# Substitutions in a minibinder against a GLPGLI family protein

The target was a GLPGLI family protein from Flavobacteriia.

Target sequence: MKPQLNKYAIAIMLLISISGYSQHSDVENIYFNSTTFTTIDLTSKKLVGTSYINNEFLPGKISNQKMVYSMRYNAYLDKMEVELDNKAYYLPLSSNYSITFESLNKIYQVLDYKEKELTSKGFFVVVYFGNEISLFLKEKIKLYEEVPAKLGFTTYEPPKLGRLNDKLYVGYKNNTAIELPNNKKDILKLFSAKSNEIESYAKKNNLGFKSKEDLIQIFRYYNSLK

Starting binder: MTELEQLVEQLREEARRLVKEHELSTPARFYFDFNVNFMAAAAKAGQYKNVRGNALQFREVLNQVVDDAPRAHELLDKILEYVSQ

The two are predicted to dock like this:
């Protein structure tokens, strides 16, 4: 798969089971990121856990689309799945759209974000949306490899999917989102010239820099300043 | 309406024609509508990087489901040229 054309057409064929047999009008070999991937189907191995924050497909509304779709968030792959004709497909990451799940009181936002050295695009839960600064939450599920038994020391542990602690991210207007710093001093630096005003507000109102609820109030105050 | 917005609407009409002519499946229609709707919103907002991203994704889907779509590819070429300036 070396030719550049392979990235779009042929590489996609490697990811999808071909269900159709015609190339022109009866194509079922579409790489819509269909995932019949029950990761549980690591075939010869028993997998514990789930890839999903919510296992069931639930009604969700994609911004700028008029229809409601059955969707669920795959936190292992960081992909939104849509159910079409009893099959799951990944939503494209070709725009920074949002998805509202009214039944969960939850909004997912596609963001450009930095994680370590990489800039990526992915799904975040909206915690607080403001005009200049916003707060987001990253839900992540990780695959932990099996741990072979060691005589007299450990027991066998099968491969499992486990949820990591959620991480908070900061979004500035028109900027790549970054992980919220883990200390007050660095958080205050996010407010630049307003850092002293924000610190005073937090002290006056007994707000910390550790809780999501307090951070929402702090971010709301910052957005009220011009 | 800008030339870009007109091109996107022409692409929308061509997508509907292709879906009907080739009896394309629900997933193909979904992806065409997805990309065209966001392309149109981005064009209206002057967000040319987002127009480009959706146009490239549209072409990727198009290549999977229709072997010969010269009008759609021509419209995509015009859209991509417009936003590269």
């Amino acid at each position: 798969m070396k030719p550049q054309l392979n990235k779009y057409a042929i590489a996609i064929m490697l990811l999808i089971s071909i269900s159709g047999y015609s190339q022109h009008s009866d194509v079922e070999n579409i790489y819509f990121n269909s995932t019949t991937f029950t990761t549980i189907d690591l075939t010869s191995k028993k997998l514990v856990g789930t890839s999903y924050i919510n296992n069931e497909f639930l009604p969700g509304k994609i911004s700028n689309q008029k229809m409601v779709y059955s969707m669920r968030y795959n936190a292992y792959l960081d992909k939104m799945e849509v159910e079409l004709d009893n099959k799951a497909y990944y939503l494209p990451l070709s725009s920074n759209y949002s998805i509202t799940f009214e039944s969960l009181n939850k909004i997912y936002q596609v963001l450009d974000y930095k994680e370590k050295e990489l800039t990526s695009k992915g799904f975040f839960v909206v915690v607080y949306f403001g005009n200049e600064i916003s707060l987001f939450l990253k839900e992540k599920i990780k695959l932990y490899e099996e741990v072979p038994a060691k005589l007299g020391f450990t027991t066998y542990e099968p491969p499992k999917l486990g949820r990591l602690n959620d991480k908070l991210y900061v979004g500035y207007k028109n900027n790549t989102a970054i992980e919220l710093p883990n200390n007050k001093k660095d958080i205050l630096k996010l407010f630049s010239a307003k850092s002293n005003e924000i610190e005073s507000y937090a002290k006056k109102n007994n707000l910390g820099f550790k809780s999501k609820e307090d951070l929402i109030q702090i971010f709301r105050y910052y957005n009220s300043l011009k | 309406m800008t030339e870009l917005e007109q091109l996107v609407e022409q692409l929308r009409e061509e997508a509907r024609r292709l879906v009907k002519e080739h009896e394309l499946s629900t997933p193909a229609r979904f992806y065409f509508d997805f990309n065209v709707n966001f392309m149109a919103a981005a064009a209206k907002a002057g967000q040319y990087k987002n127009v480009r991203g959706n146009a490239l994704q549209f072409r990727e889907v198009l290549n999977q489901v229709v072997d010969d779509a010269p009008r759609a590819h021509e419209l995509l070429d015009k859209i991509l040229e417009y936003v590269s300036q």

All structures and effects on binding described here came from computational prediction, not from laboratory measurement.

## 1. Ala28→Val, Tyr31→Ala

Both positions lay on binder helix 2. Ala28 had no steady contact, whereas Tyr31 rested against target Tyr89 and Pro92 and hydrogen-bonded to the Tyr90 backbone. When these substitutions were applied, binding was predicted to weaken, and the starting sequence remained the working design. Neither new residue engaged the target and the pose shifted, probably because the aromatic ring was gone.

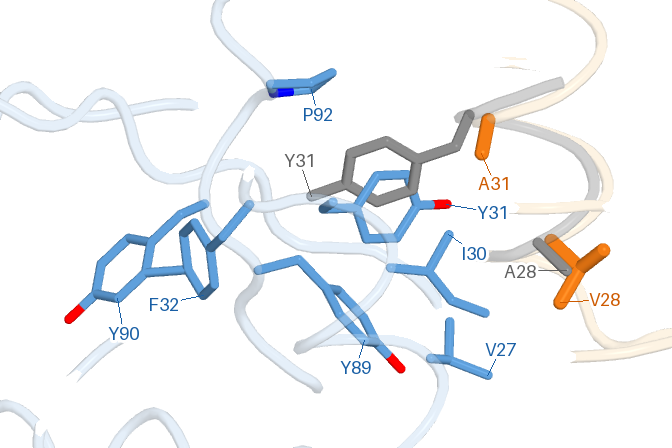
Tyr31→Ala and Ala28→Val, old side chains in gray and new in orange, with target residues including Tyr89, Tyr90 and Pro92 in blue. Throughout, dashed lines are the polar contacts of just the one model drawn; the description keeps to bonds found in a majority of the models.

## 2. Tyr31→Phe, Glu60→Ser

Here binder Tyr31 lost only its hydroxyl, while Glu60 on helix 3 had no steady partner. Following these substitutions, the target was expected to be bound better, and the candidate became the working design. Phe31 still met target Tyr89 and Pro92, suggesting that the ring mattered more than the hydrogen bond. In the shifted pose, binder Asn37 gained a backbone bond to target Asn64, and binder Thr26 left target Asp85. Neither substitution could be credited alone.

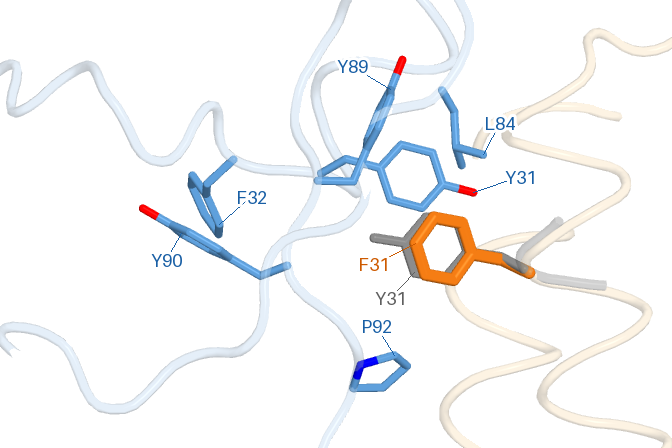
Tyr31→Phe with target Tyr89, Tyr90 and Pro92.

## 3. Asn37→Gly, Phe38→Tyr

On helix 2, Asn37 hydrogen-bonded to target Asn64 and Gln65, while Phe38 lay against target Ile62, Ser63, Asn64, Ser95 and Tyr97. The computed verdict on binding was strongly unfavorable. No reliable pose emerged, although glycine may have loosened the helix besides removing a bonding side chain.

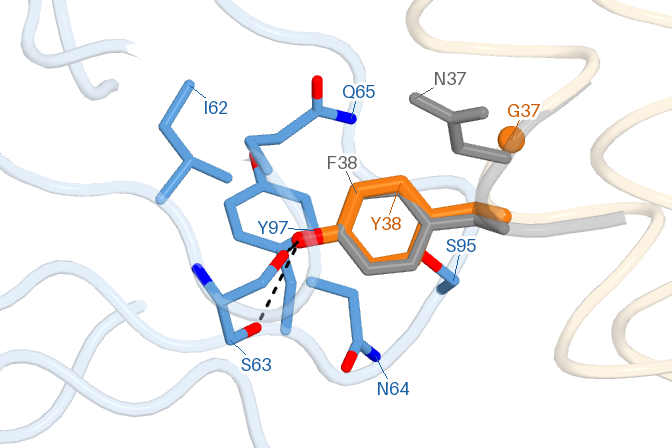
Phe38→Tyr and Asn37→Gly with target Asn64, Gln65 and Tyr97.

## 4. Phe30→Tyr, Gln64→Met

Binder Phe30, on helix 2, sat among target Ile62, Tyr69, Val82, Leu84 and Leu91; binder Gln64 had no steady contact. In this mutant, predicted binding was greatly diminished. The binder could not be placed confidently, perhaps because such a hydrophobic pocket accommodates a hydroxyl poorly.

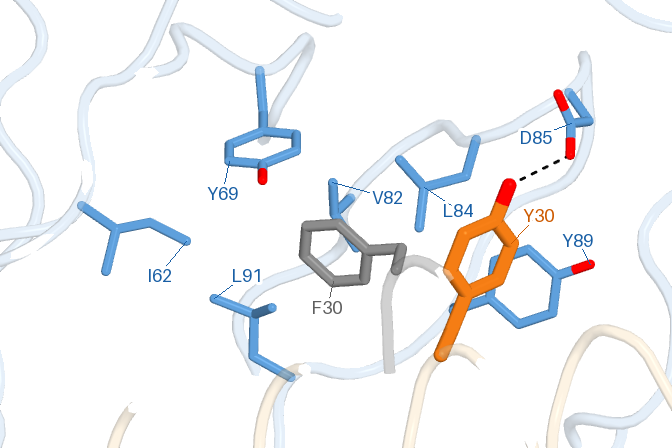
Phe30→Tyr with target Ile62, Tyr69, Val82, Leu84 and Leu91.

## 5. Phe38→Gln, Gly46→Glu

Binder Phe38 faced the largely polar target loops around Ser63, Asn64 and Ser95, while Gly46 occupied a binder loop without steady contacts. For this variant, modelled affinity rose sharply, making it the working design.

Gln38 hydrogen-bonded to target Asn64 and the Ser63 backbone while staying against Tyr97. As the pose shifted, binder Phe34 gained packing and a backbone bond with target Gln65, and binder Ala41 reached target Asn64. An amide plausibly suited this polar edge better than a ring, though Glu46 may have contributed.

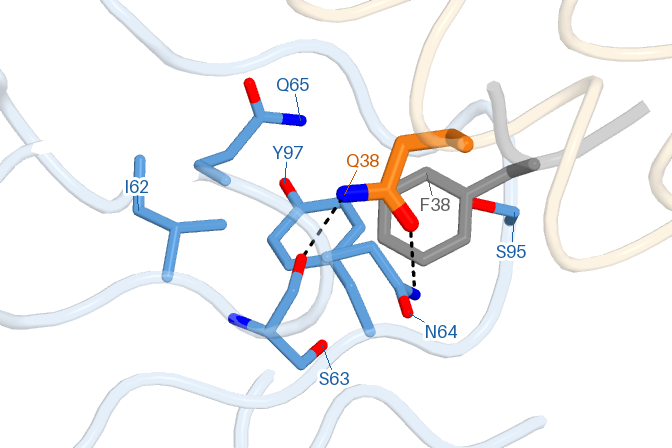
Phe38→Gln with target Ser63, Asn64 and Tyr97.

## 6. Pro27→Leu, Gln57→Val

Pro27, early in helix 2, touched target Leu84 and Tyr89; Gln57, on helix 3, touched target Ile30, Pro92 and Ser94. With both replaced, binding was expected to weaken greatly. Leu27 traded target Leu84 for Phe32, and Val57 lost target Ile30. Binder Phe30 and Phe31 also lost target Ile62 and Tyr89, respectively, suggesting that the shifted pose disturbed the aromatic core.

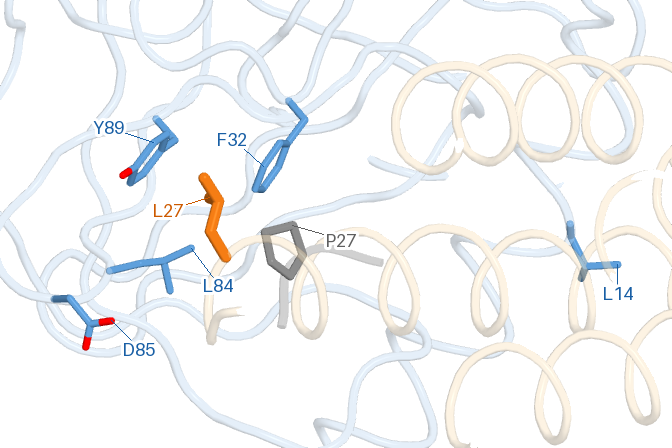
Pro27→Leu with target Phe32, Leu84 and Tyr89.

## 7. Phe31→Tyr, Gly53→Ala, Asn54→Tyr, Val65→Leu

Binder Phe31 contacted target Tyr31, Tyr89 and Pro92. On helix 3, Gly53 grazed target Ser94, Asn54 hydrogen-bonded to target Ser94 and Ser95, and Val65 had no steady partner. Following these changes, the target was predicted to be bound far worse. The new Tyr31 bonded to the target Tyr90 backbone but left Tyr89, and Leu65 reached target Met13. Tyr54 only skimmed the serines, and those lost bonds were a likely cost.

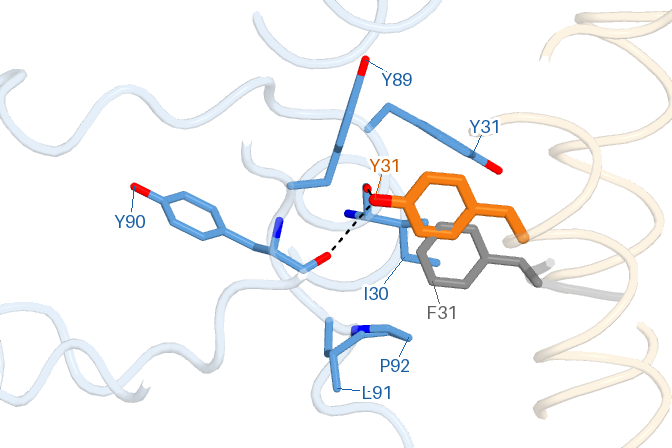
Phe31→Tyr with target Tyr31, Tyr89, Tyr90 and Pro92.

## 8. Phe30→Thr, Phe34→Tyr, Gln38→Arg, Asn50→Gln

Binder Phe30 filled the hydrophobic pocket, and Phe34 met target Ile62, Gln65, Pro92 and Tyr97. Gln38 bonded to target Ser63 and Asn64, and Asn50 to target Asn96. The modelled binding verdict was heavily unfavorable. Without a dependable pose, underfilling the pocket was only one possible cause.

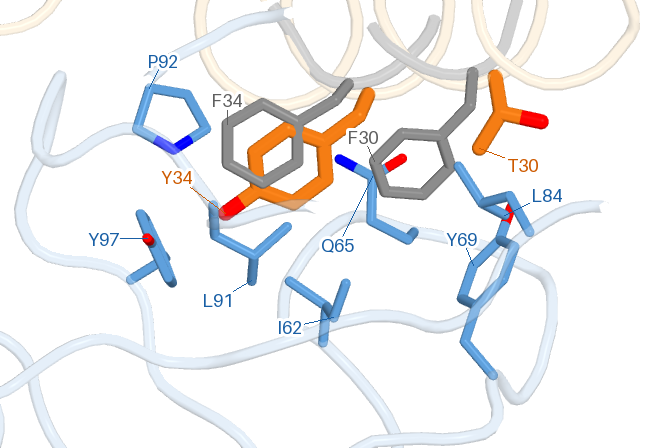
Phe34→Tyr and Phe30→Thr laid onto the earlier pose, with target Ile62, Leu91 and Tyr97.

## 9. Phe31→Glu, Asn35→His, Asn37→Ala, Gln64→Trp

Binder Phe31 and Gln64 both touched target Tyr31, Asn35 brushed target Pro92 and Ser94, and Asn37 bonded to target Gln65. The mutant's computed binding was much diminished. His35 met target Pro92 and Ala37 touched target Gln65 without bonding, but Glu31 and Trp64 found no steady partners. Binder Phe34 and Gln38 also lost hydrogen bonds. A carboxylate was probably a poor replacement for the ring at 31.

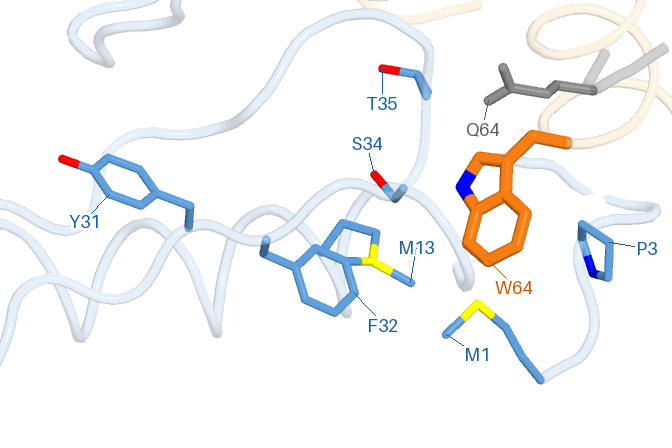
Gln64→Trp with target Met13, Tyr31 and Phe32.

## 10. Pro27→Ala, Gln57→Arg

Binder Pro27 spanned target Leu84 and Tyr89, and Gln57 lay against target Ile30, Pro92 and Ser94. When these substitutions were made, binding was predicted to weaken. Ala27 kept only target Tyr89, and Arg57 merely grazed target Asn29, Ile30 and Pro92, perhaps being too long to settle there.

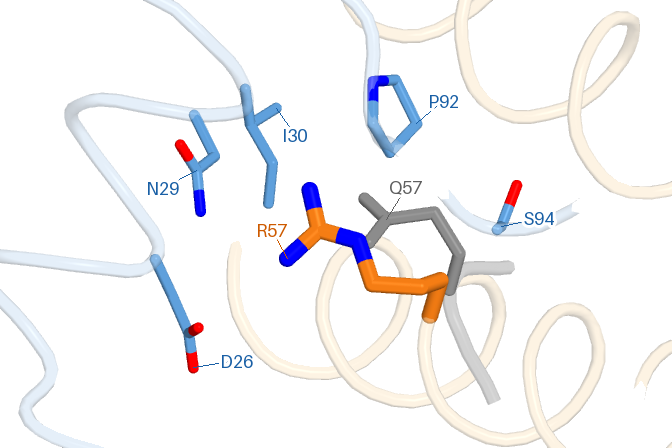
Gln57→Arg with target Asn29, Ile30 and Pro92.

## 11. Phe31→Leu, Asp33→Leu, Asn35→Leu, Asn50→Tyr

Binder Phe31 met target Tyr31, Tyr89 and Pro92, and Asn50 met target Ser95 and Asn96; binder Asp33 and Asn35 made only glancing contact. After these substitutions, the target was expected to be bound worse. Tyr50 retained the same partners, and Leu33 and Leu35 stayed marginal. Leu31 lost both target tyrosines, again suggesting a need for an aromatic ring.

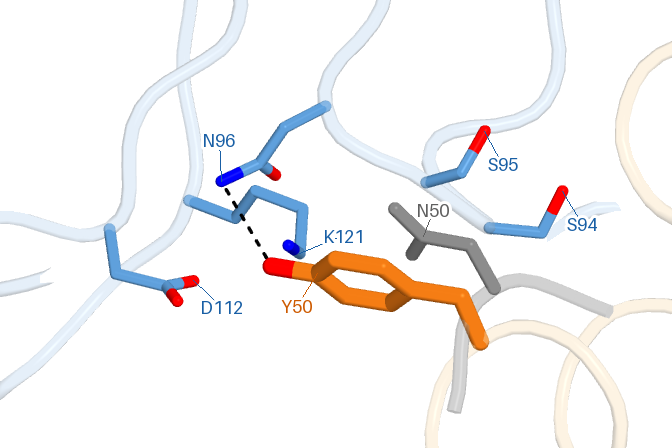
Asn50→Tyr with target Ser95 and Asn96.

## 12. Pro27→Val, Asn35→His

Binder Pro27 touched target Leu84 and Tyr89, while Asn35 skimmed target Pro92 and Ser94. For this pair, the predicted verdict on binding was unfavorable. Val27 kept proline's contacts, and His35 met target Pro92 and bonded to target Tyr31. However, the pose moved and binder Phe34 and Gln38 lost their bonds to target Gln65 and Asn64, which may have outweighed the local gain.

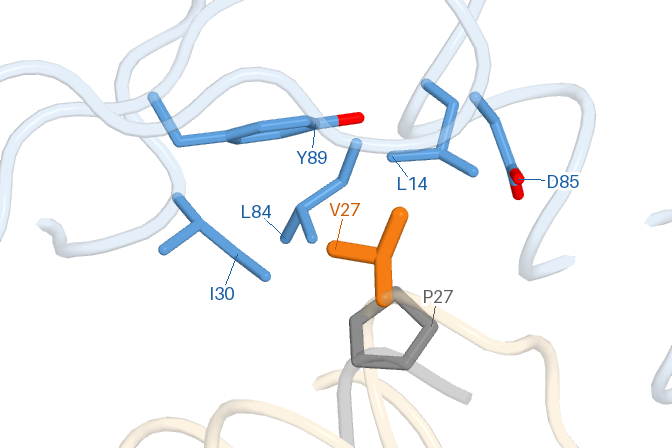
Pro27→Val with target Leu84 and Tyr89.

## 13. Thr26→Ile, Phe31→Tyr

In the working design, Thr26 again hydrogen-bonded to target Asp85, and Phe31 lay against target Tyr31, Tyr89 and Pro92. Modelled binding was roughly preserved in this mutant, which was not carried forward. Ile26 touched Asp85 without bonding, while the new tyrosine kept the ring contacts and bonded to the target Tyr90 backbone. The effects may have been small or offsetting.

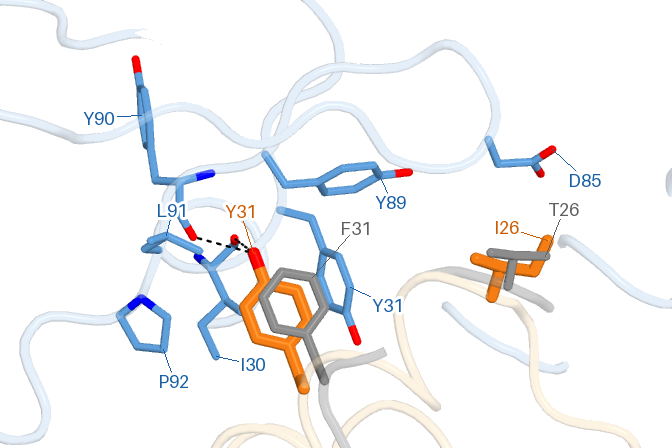
Phe31→Tyr and Thr26→Ile with target Asp85, Tyr89, Tyr90 and Pro92.

## 14. Pro27→Ala, Asn50→Glu, Gly53→Glu, Ser60→Glu

Binder Pro27 contacted target Leu84 and Tyr89, and Asn50 target Ser95 and Asn96; Gly53 and Ser60 brushed target Ser94 and Val27, respectively. This variant's predicted affinity stayed about level, and the working design stood. Ala27 lost target Leu84, but Glu50 bonded to the target Asn96 backbone and Glu53 settled against target Ser94, possibly compensating. Proline at 27 thus appeared replaceable in this setting.

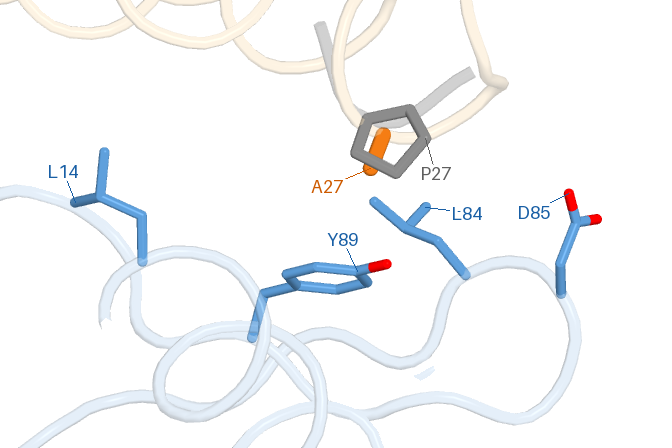
Pro27→Ala with target Leu84 and Tyr89.

## 15. Phe30→Arg, Phe34→Tyr, Asn50→His, Gln64→Thr

Binder Phe30 and Phe34 covered the hydrophobic surface around target Ile62, Asn50 bonded to target Asn96, and Gln64 touched target Tyr31. With these substitutions applied, binding was expected to weaken severely. No trustworthy pose resulted. Burying a charge at 30 was a plausible cause, though not an isolated one.

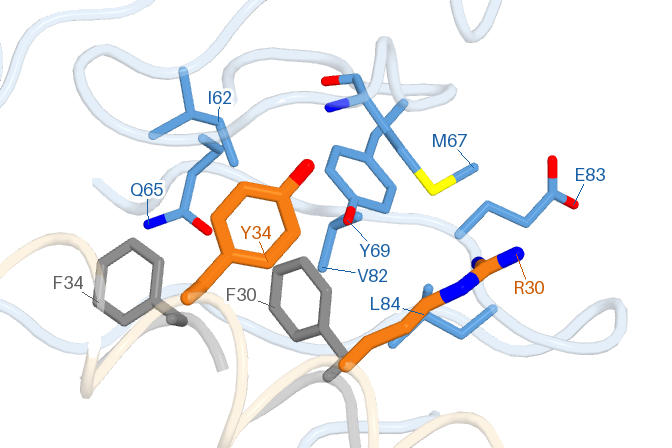
Phe34→Tyr and Phe30→Arg laid onto the earlier pose, with target Ile62, Tyr69, Val82 and Leu84.

## 16. Ala28→Ile, Asn54→Glu

Binder Ala28 had no steady partner, while Asn54 nestled against target Ser94 and bonded to it and Ser95. Following these substitutions, the target was predicted to be bound far worse. Ile28 remained unengaged, and Glu54 kept the bonds but lost the packing. Despite new bonds elsewhere, binder Phe34 left target Gln65 and Gln38 lost its bond to target Ser63. Bonding to the serines was apparently not enough, and asparagine's compact, neutral side chain may have helped set the pose.

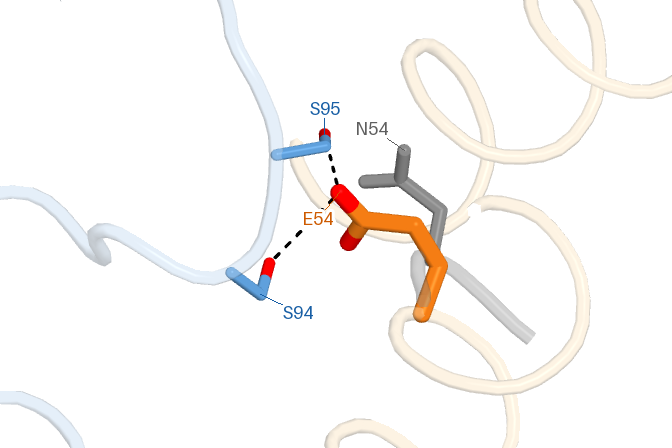
Asn54→Glu with target Ser94 and Ser95.

## 17. Ser25→Glu, Arg52→Glu, Gln57→His, Ser60→Glu

Binder Gln57 contacted target Ile30, Pro92 and Ser94, and Ser60 grazed target Val27; binder Ser25 and Arg52 had no steady partners. The computed binding verdict was favorable, and this became the working design. His57 touched only target Pro92, and none of the glutamates engaged steadily, so the contacts did not explain the gain. The more negative charge may have helped.

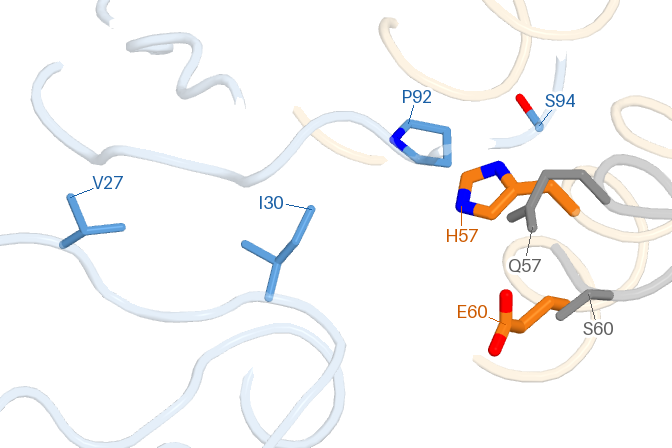
Gln57→His and Ser60→Glu with target Val27, Ile30, Pro92 and Ser94.

## 18. Glu23→Gln, Thr26→Arg

Glu23, in a binder loop, brushed target Lys2, and Thr26 bonded to target Asp85. In this mutant, predicted binding was essentially preserved, and the working design was kept. Gln23 had no steady contact, while Arg26 formed a salt bridge with Asp85, apparently exchanging one polar interaction for another of similar value.

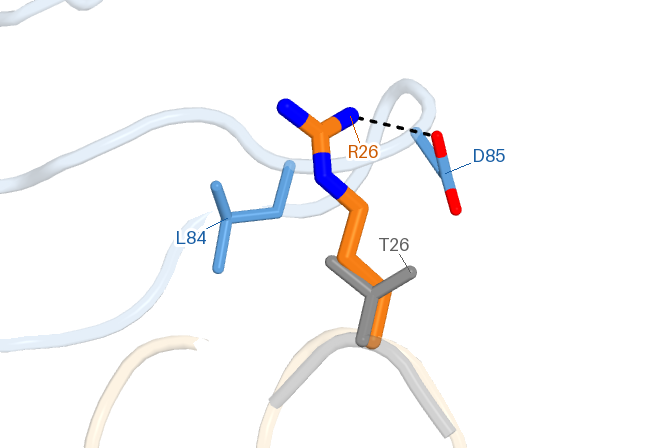
Thr26→Arg with target Leu84 and Asp85.

## The final design and what the target wants

Candidate 17 was the best overall, with a confidently modelled interface and far better predicted binding than the start. It carried Ser25→Glu, Tyr31→Phe, Phe38→Gln, Gly46→Glu, Arg52→Glu and Gln57→His, with position 60 back at glutamate.

Final binder: MTELEQLVEQLREEARRLVKEHELETPARFFFDFNVNQMAAAAKAEQYKNVEGNALHFREVLNQVVDDAPRAHELLDKILEYVSQ

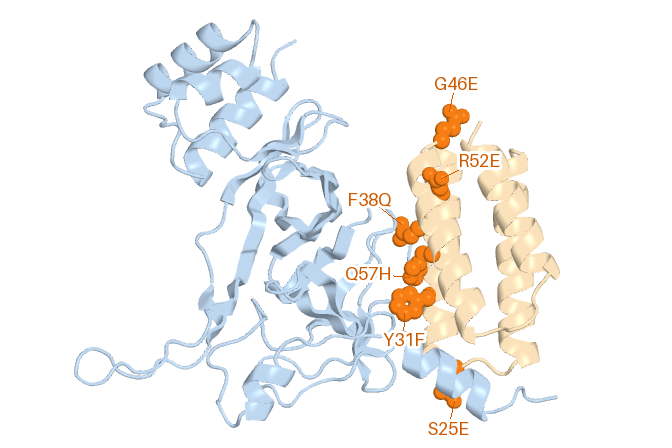
The final complex, target in pale blue and binder in pale orange, with side chains that differ from the start as orange spheres.

The predictions favored an aromatic core on binder helix 2: Phe30 in the pocket of target Tyr69, Val82, Leu84 and Leu91, Phe or Tyr at 31 against target Tyr89 and Pro92, and Phe34 against target Ile62, Pro92 and Tyr97. Around it they favored neutral amides, with Asn37 and Gln38 bonding to the target's Ser63–Gln65 loop and Asn54 to target Ser94 and Ser95. Binder positions 26 and 50 seemed more permissive, and Gln or His served at 57.

They disfavored candidates with polar replacements at binder 30 or 34, nonaromatic residues at 31, Leu or Val at 27, or larger side chains at 54, although each of these came with other substitutions. New contacts seemed worth little when the pose shifted at the expense of the aromatic core or the hydrogen bonds around it.